# Fitting a minibinder to a Chloroflexota spore coat protein

An arginine reaches out from a loop near the C-terminal end of the target, a spore coat protein from a Chloroflexota bacterium, and meets acidic side chains on a 71-residue minibinder. The rest of the site runs across the target's helices and its N-terminal loop. All structures here are models, and each outcome reflects a calculation of the interface, with no affinity measured.

Target sequence, possibly one domain of the protein: MTMQTATSSTQAIGSPISNEAYNVIAALQAKLEGLEAYRKYAQSDSNQQLWQQLTNLDTQAVNMLVDQLEQMAQNRQLRMRQPGQTT

Starting binder: FIDYVIRRIFRIMEETGDEDENLILLIAVYNLMQKNPVSEELVEEVLKYFSQYDPEIVRRFMEDFERRRRQ

Structure prediction before any mutation:
């Protein structure tokens, strides 16, 4: 009689990145890329006041996104949650 | 400004102390550094963090992140 291994240990280790975490990281990257672009535009464009105002707004958005990562990490939401797990 | 963001994420990693969460945060840092100029010293610090993890697990998470970025 042949027995297959019946042991399975799927803990939280190795879980894929949650969709929510990916979204925040992608938005953060987009904001940082935009901030670098605004810096370049302000050097070559007569609309320096516009680019400075957008820089101020998007810097605030970056801080919000990092705060969100902090909250998600503290709640262990960056990884994909396993169904039915409770503590 | 990128240096400031990366330093905040390092502090979040220290406060969280969870191996899985910290790996995801570290992948986020690496992705940001690929798009923005950062010092070589900071790159070396990030690589040291990666060396503390199983290389196969790191590769799986990076592939998942890249797959989602491309759709």
């Amino acid at each position: 009689m042949t027995m297959q291994t019946a042991t399975s240990s799927t803990q939280a280790i190795g879980s894929p990145i949650s969709n929510e975490a990916y979204n925040v990281i992608a938005a953060l990257q987009a904001k940082l890329e935009g901030l670098e672009a605004y810096r370049k535009y302000a050097q070559s464009d007569s609309n320096q006041q516009l680019w400075q105002q957008l820089t101020n707004l998007d810097t605030q958005a970056v801080n919000m996104l990092v705060d969100q990562l902090e909250q998600m990490a503290q709640n262990r939401q960056l990884r994909m949650r396993q169904p039915g797990q409770t503590t | 400004f990128i240096d400031y963001v990366i330093r905040r994420i390092f502090r979040i990693m220290e406060e969280t102390g969870d191996e899985d969460e910290n790996l995801i945060l570290l992948i986020a840092v690496y992705n940001l550094m690929q798009k923005n100029p950062v010092s070589e010293e900071l790159v070396e610090e990030v690589l040291k963090y990666f060396s503390q993890y199983d290389p196969e697990i790191v590769r799986r998470f990076m592939e998942d992140f890249e797959r989602r970025r491309r759709q």

A script chooses the replacements, all in the binder. Each mutant is made from and compared with the parent, the best design up to that point.

## 1. Position 15

The replacement is E to L at position 15. In the binder's first helix, E15 lies near the like-charged E70 of the target.

Computed binding holds steady, and the parent stays. L15 only grazes E70, while the binder's D64 gains a hydrogen bond to the target's S15. The apparent repulsion seems to cost little.

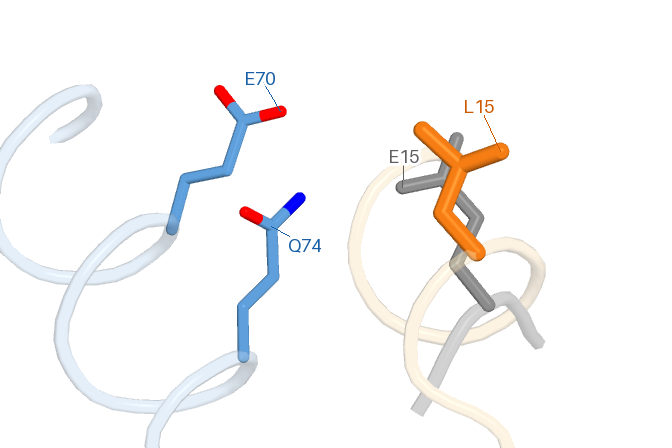
E to L at position 15 near the target's E70 and Q74, with the old side chain gray, the new one orange and target residues blue. The close-ups each come from a single predicted structure, whose polar contacts are dashed; the text counts only contacts that most of the models share.

## 2. Position 60

This mutant has R to Q at position 60, in the fourth helix, where the arginine brushes the target's G14.

It ranks level with the parent and is set aside. Q60 is just as peripheral, skimming the target's I13, so the positive charge appears dispensable.

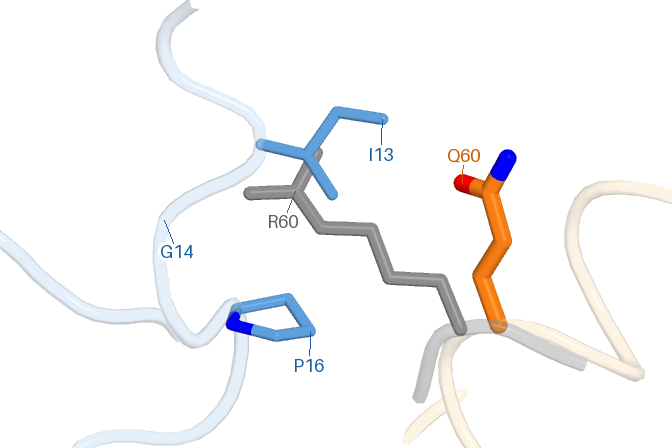
R to Q at position 60, with the target's I13, G14 and P16.

## 3. Positions 8 and 65

R to E at position 8 comes with F to R at position 65. R8 rests on the target's V66 and forms salt bridges with its D67 and E70. F65 lies against the target's I17, Y22 and I25.

The mutant is predicted to bind worse and is dropped. The binder shifts: E8 keeps V66 but loses the salt bridges, and R65 finds no stable partner. An acid facing acids and a charge on a hydrophobic patch are both plausible causes, and this mutant cannot separate them.

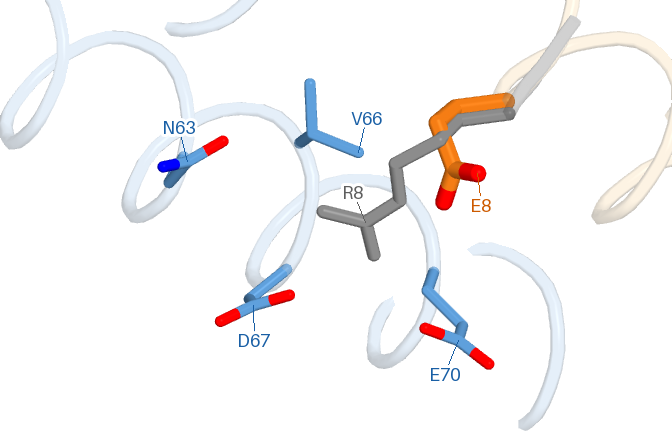
R to E at position 8, with the target's N63, V66, D67 and E70.

## 4. Position 31

Next is N to S at position 31, in the second helix. N31 hydrogen-bonds to the target's Q29.

The calculation shows no real preference, so N31 remains. S31 bonds to Q29 through its backbone, which may explain why the amide side chain can be spared.

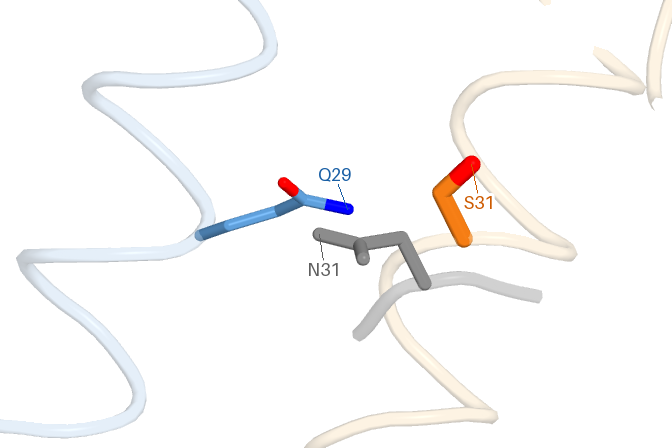
N to S at position 31, beside the target's Q29.

## 5. Position 36

The replacement is N to L at position 36. This loop asparagine makes only glancing contact with the target's L32.

Computed binding goes up, and the mutant becomes the parent. L36 settles against the target's L32 and E33, although the binder's K35 leaves the target's Q29. Leucine probably covers the exposed hydrophobic surface better than a polar amide can.

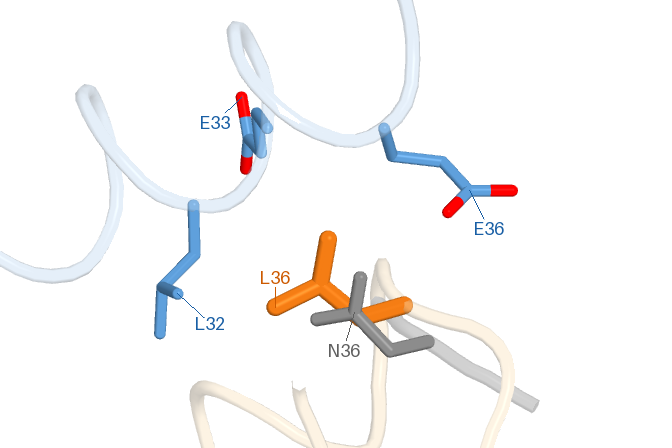
N to L at position 36, with the target's L32, E33 and E36.

## 6. Positions 20 and 21

Here D to E at position 20 accompanies E to D at position 21. Both original acids form salt bridges with the target's R79. E21 also lies against the target's R76 and L78 and hydrogen-bonds to the backbone of Q77, L78 and R79.

The ranking is essentially unchanged, and neither replacement is kept. Both new acids still pair with R79, but D21 lacks the backbone bonds. The retained charges, or new contacts such as the binder's L25 with the target's L69, may cushion that loss.

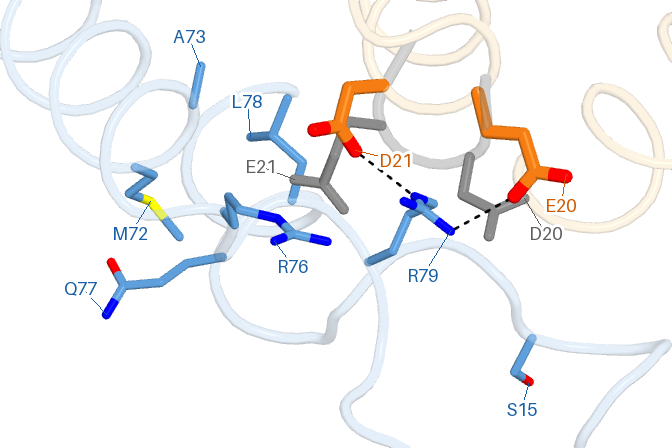
D to E at position 20 and E to D at position 21, near the target's R76, Q77, L78 and R79.

## 7. Position 2

This mutant carries I to T at position 2. In the current parent, I2 only brushes the target's E36.

Predicted binding is similar, and the parent stands. T2 grazes the target's L32. The binder's F1 loses contact with the target's L32, T59 and V62, while its V5 gains the target's L28 and V66, so the changes may offset each other.

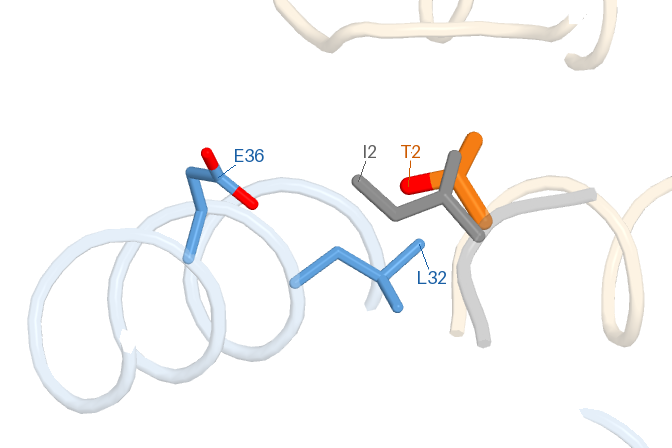
I to T at position 2, with the target's L32 and E36.

## 8. Position 57

The replacement is I to R at position 57, a fourth-helix residue with no consistent target contact in this parent.

The mutant ranks about the same and is not retained. R57 finds no partner either. The binder's F61 loses touch with the target's G14, S15 and I17, suggesting that those contacts contribute little.

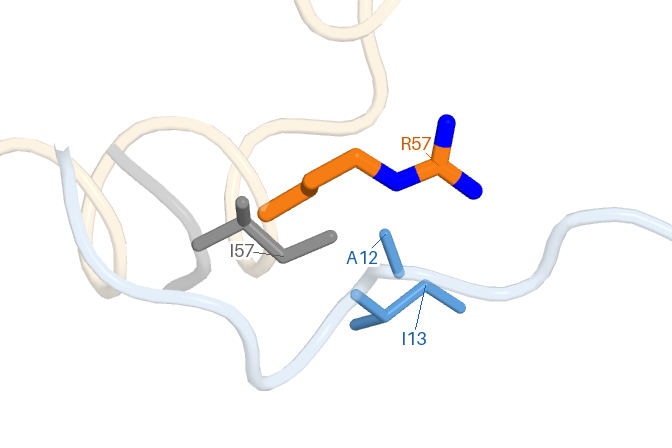
I to R at position 57, near the target's A12 and I13.

## 9. Positions 60 and 69

R to Q at position 60 is paired with R to E at position 69. R60 skims the target's I13 and G14, and the backbone of R69 hydrogen-bonds to the target's Y22.

Computed binding hardly moves, leaving the parent in place. Q60 has no lasting contact, while E69 keeps the bond and leans on Y22. A bond made by the backbone can survive a charge reversal, which likely explains the tolerance.

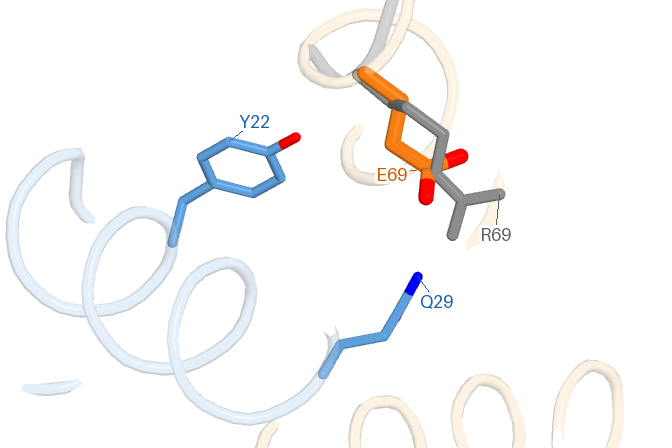
R to E at position 69, with the target's Y22 and Q29.

## 10. Position 25

The replacement is L to D at position 25. In the second helix, L25 nestles against the target's L78.

The mutant is strongly disfavored by the calculation and is discarded. No reliable binding arrangement emerges, so its contacts cannot be read. Burying a carboxylate among hydrophobic residues is the likely penalty, and aspartate may also weaken the helix.

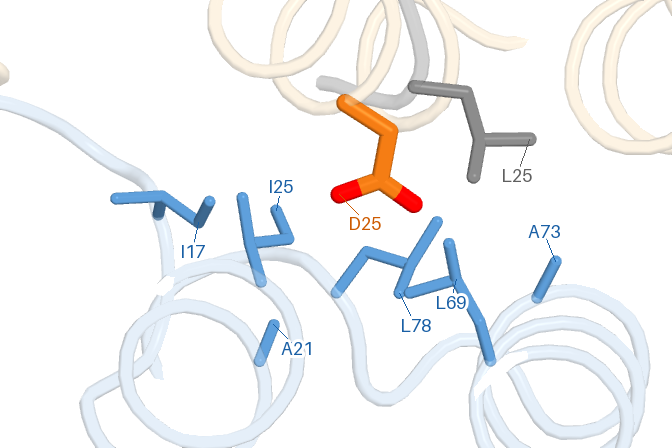
L to D at position 25, among the target's I17, A21, I25, L69, A73 and L78.

## 11. Positions 32 and 60

L to I at position 32 comes with R to L at position 60. The binder's L32 touches the target's L28, Q29 and L32, while R60 lies at the fringe, by the target's I13 and G14.

This mutant ranks better, and both replacements pass into the new parent. I32 keeps the target's L32 and bonds through its backbone to the target's Q29, and L60 grazes the target's P16. The binder's L25 also gains the target's L69, and its L36 gains the target's E36. The second helix may sit more snugly, but neither replacement can be credited alone.

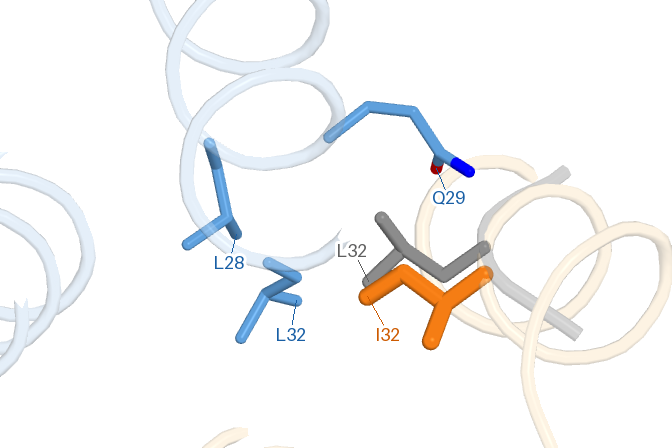
L to I at position 32, with the target's L28, Q29 and L32.

## 12. Position 21

E to D at position 21 now appears by itself. E21 pairs with the target's R79, touches its R76 and L78, and bonds to its backbone from Q77 to R79.

Computed binding goes down, so E21 stays. D21 forms salt bridges with R76 and R79 but makes none of the backbone bonds, presumably because it is one carbon shorter. Mutant 6 tolerated that loss, with a different parent and E20 alongside, so the cost seems to depend on context.

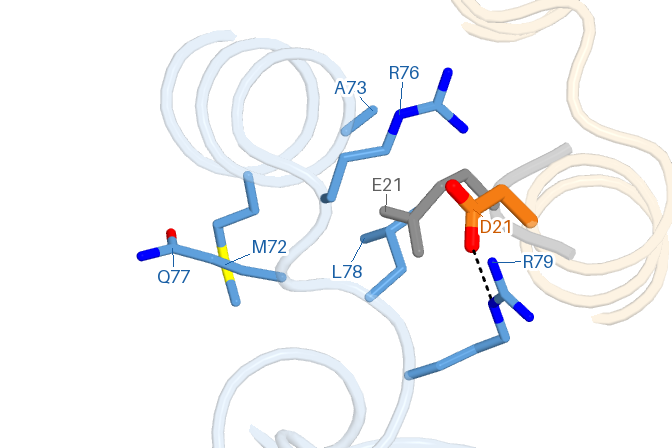
E to D at position 21, with the target's R76, Q77, L78 and R79.

## 13. Position 20

This mutant has only D to E at position 20. In this parent, D20 lightly touches the target's Q11 and R79.

It is predicted to bind about as well, and is not adopted. E20 reaches R79 and forms a salt bridge. An exposed ion pair may gain little over contact with water.

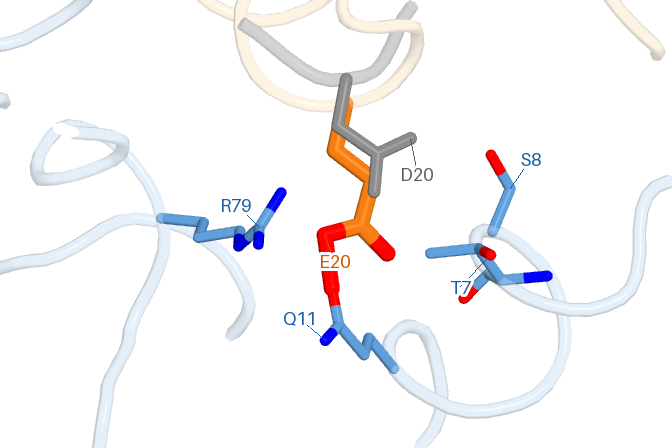
D to E at position 20, with the target's T7, S8, Q11 and R79.

## 14. Positions 18 and 21

D to Q at position 18 joins E to R at position 21. D18 forms salt bridges with the target's R76 and R79, while E21 holds R79 and the adjacent backbone.

The mutant ranks far worse and is dropped. Q18 has no stable contact. R21 bonds to the backbone of the target's A73 but sits close to the positive R76. Losing the acids while adding a like charge probably undoes the match to this loop, though each replacement's share is unknown.

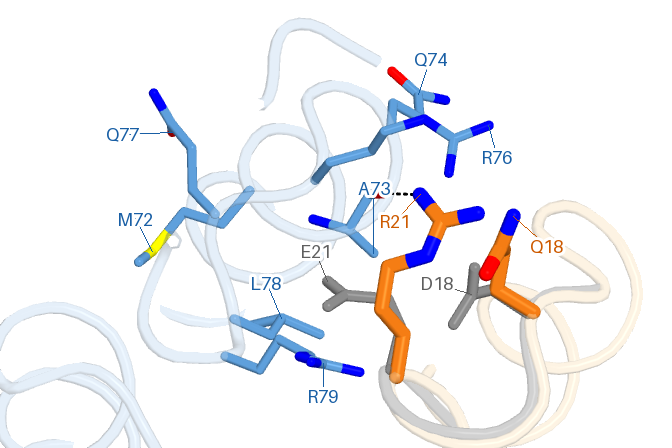
D to Q at position 18 and E to R at position 21, near the target's A73, R76, L78 and R79.

## 15. Position 1

The replacement is F to S at position 1. The terminal phenylalanine lies against the target's L32, L35, T59 and V62.

The calculation favors this mutant, which becomes the parent. S1 makes no consistent contact, while the binder's I2 settles on the target's L32 and its D20 meets the target's A6. The contacts do not clearly explain the gain, though removing the ring may let its neighbors fit better.

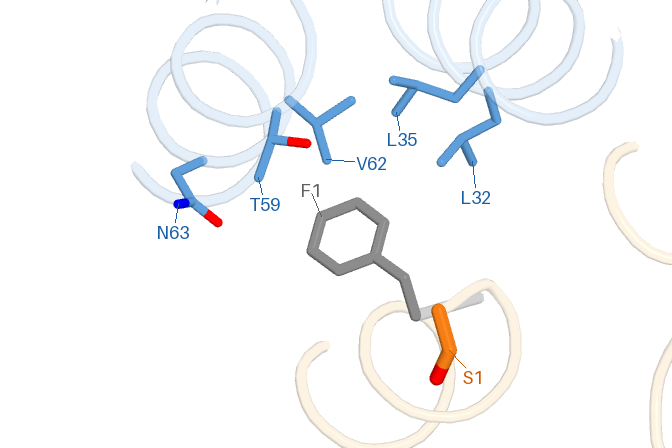
F to S at position 1, with the target's L32, L35, T59, V62 and N63.

## 16. Position 2

I to T at position 2 returns, with I2 now resting on the target's L32.

Computed binding stays about even, and the parent is kept. T2 has no lasting target contact, so the isoleucine's packing appears to add little.

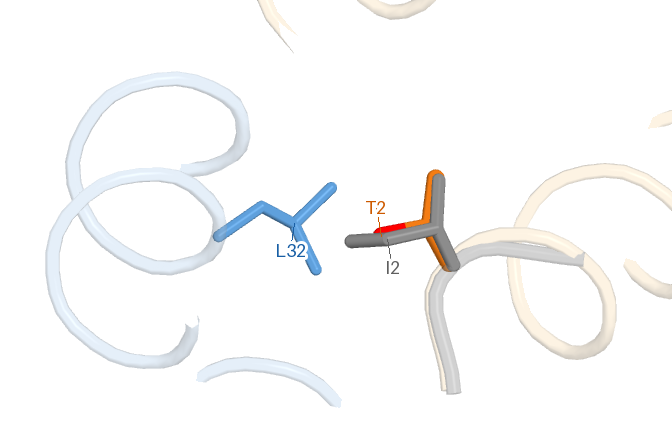
I to T at position 2, beside the target's L32.

## What the target asks of a binder

The best design is mutant 15, which is predicted to bind far better than the start, with a confidently modelled interface. It carries F to S at position 1, L to I at position 32, N to L at position 36 and R to L at position 60.

Final binder: SIDYVIRRIFRIMEETGDEDENLILLIAVYNIMQKLPVSEELVEEVLKYFSQYDPEIVRLFMEDFERRRRQ

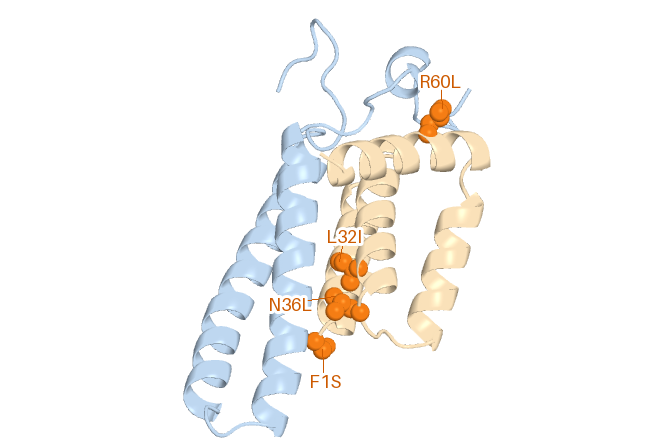
The final complex, with the target pale blue, the binder pale orange and side chains that differ from the start as orange spheres.

The predictions favor acids facing the target's R76 and R79: aspartate at binder position 18 and, at 21, a glutamate long enough to reach the loop backbone. They also favor hydrophobic side chains along the second helix and the following loop, with L25 against the target's L69 and L78, and I32 and L36 around the target's L32. On the evidence of a joint replacement, they support keeping the binder's R8 opposite the target's D67 and E70, and its F65 on the target's I17, Y22 and I25.

Serine is preferred to phenylalanine at binder position 1, while positions 2, 15, 20, 31, 57, 60 and 69 tolerate the replacements tried. The calculations argue most strongly against an acid at position 25, and against giving up the acids at 18 and 21 while placing a positive charge beside the target's arginines.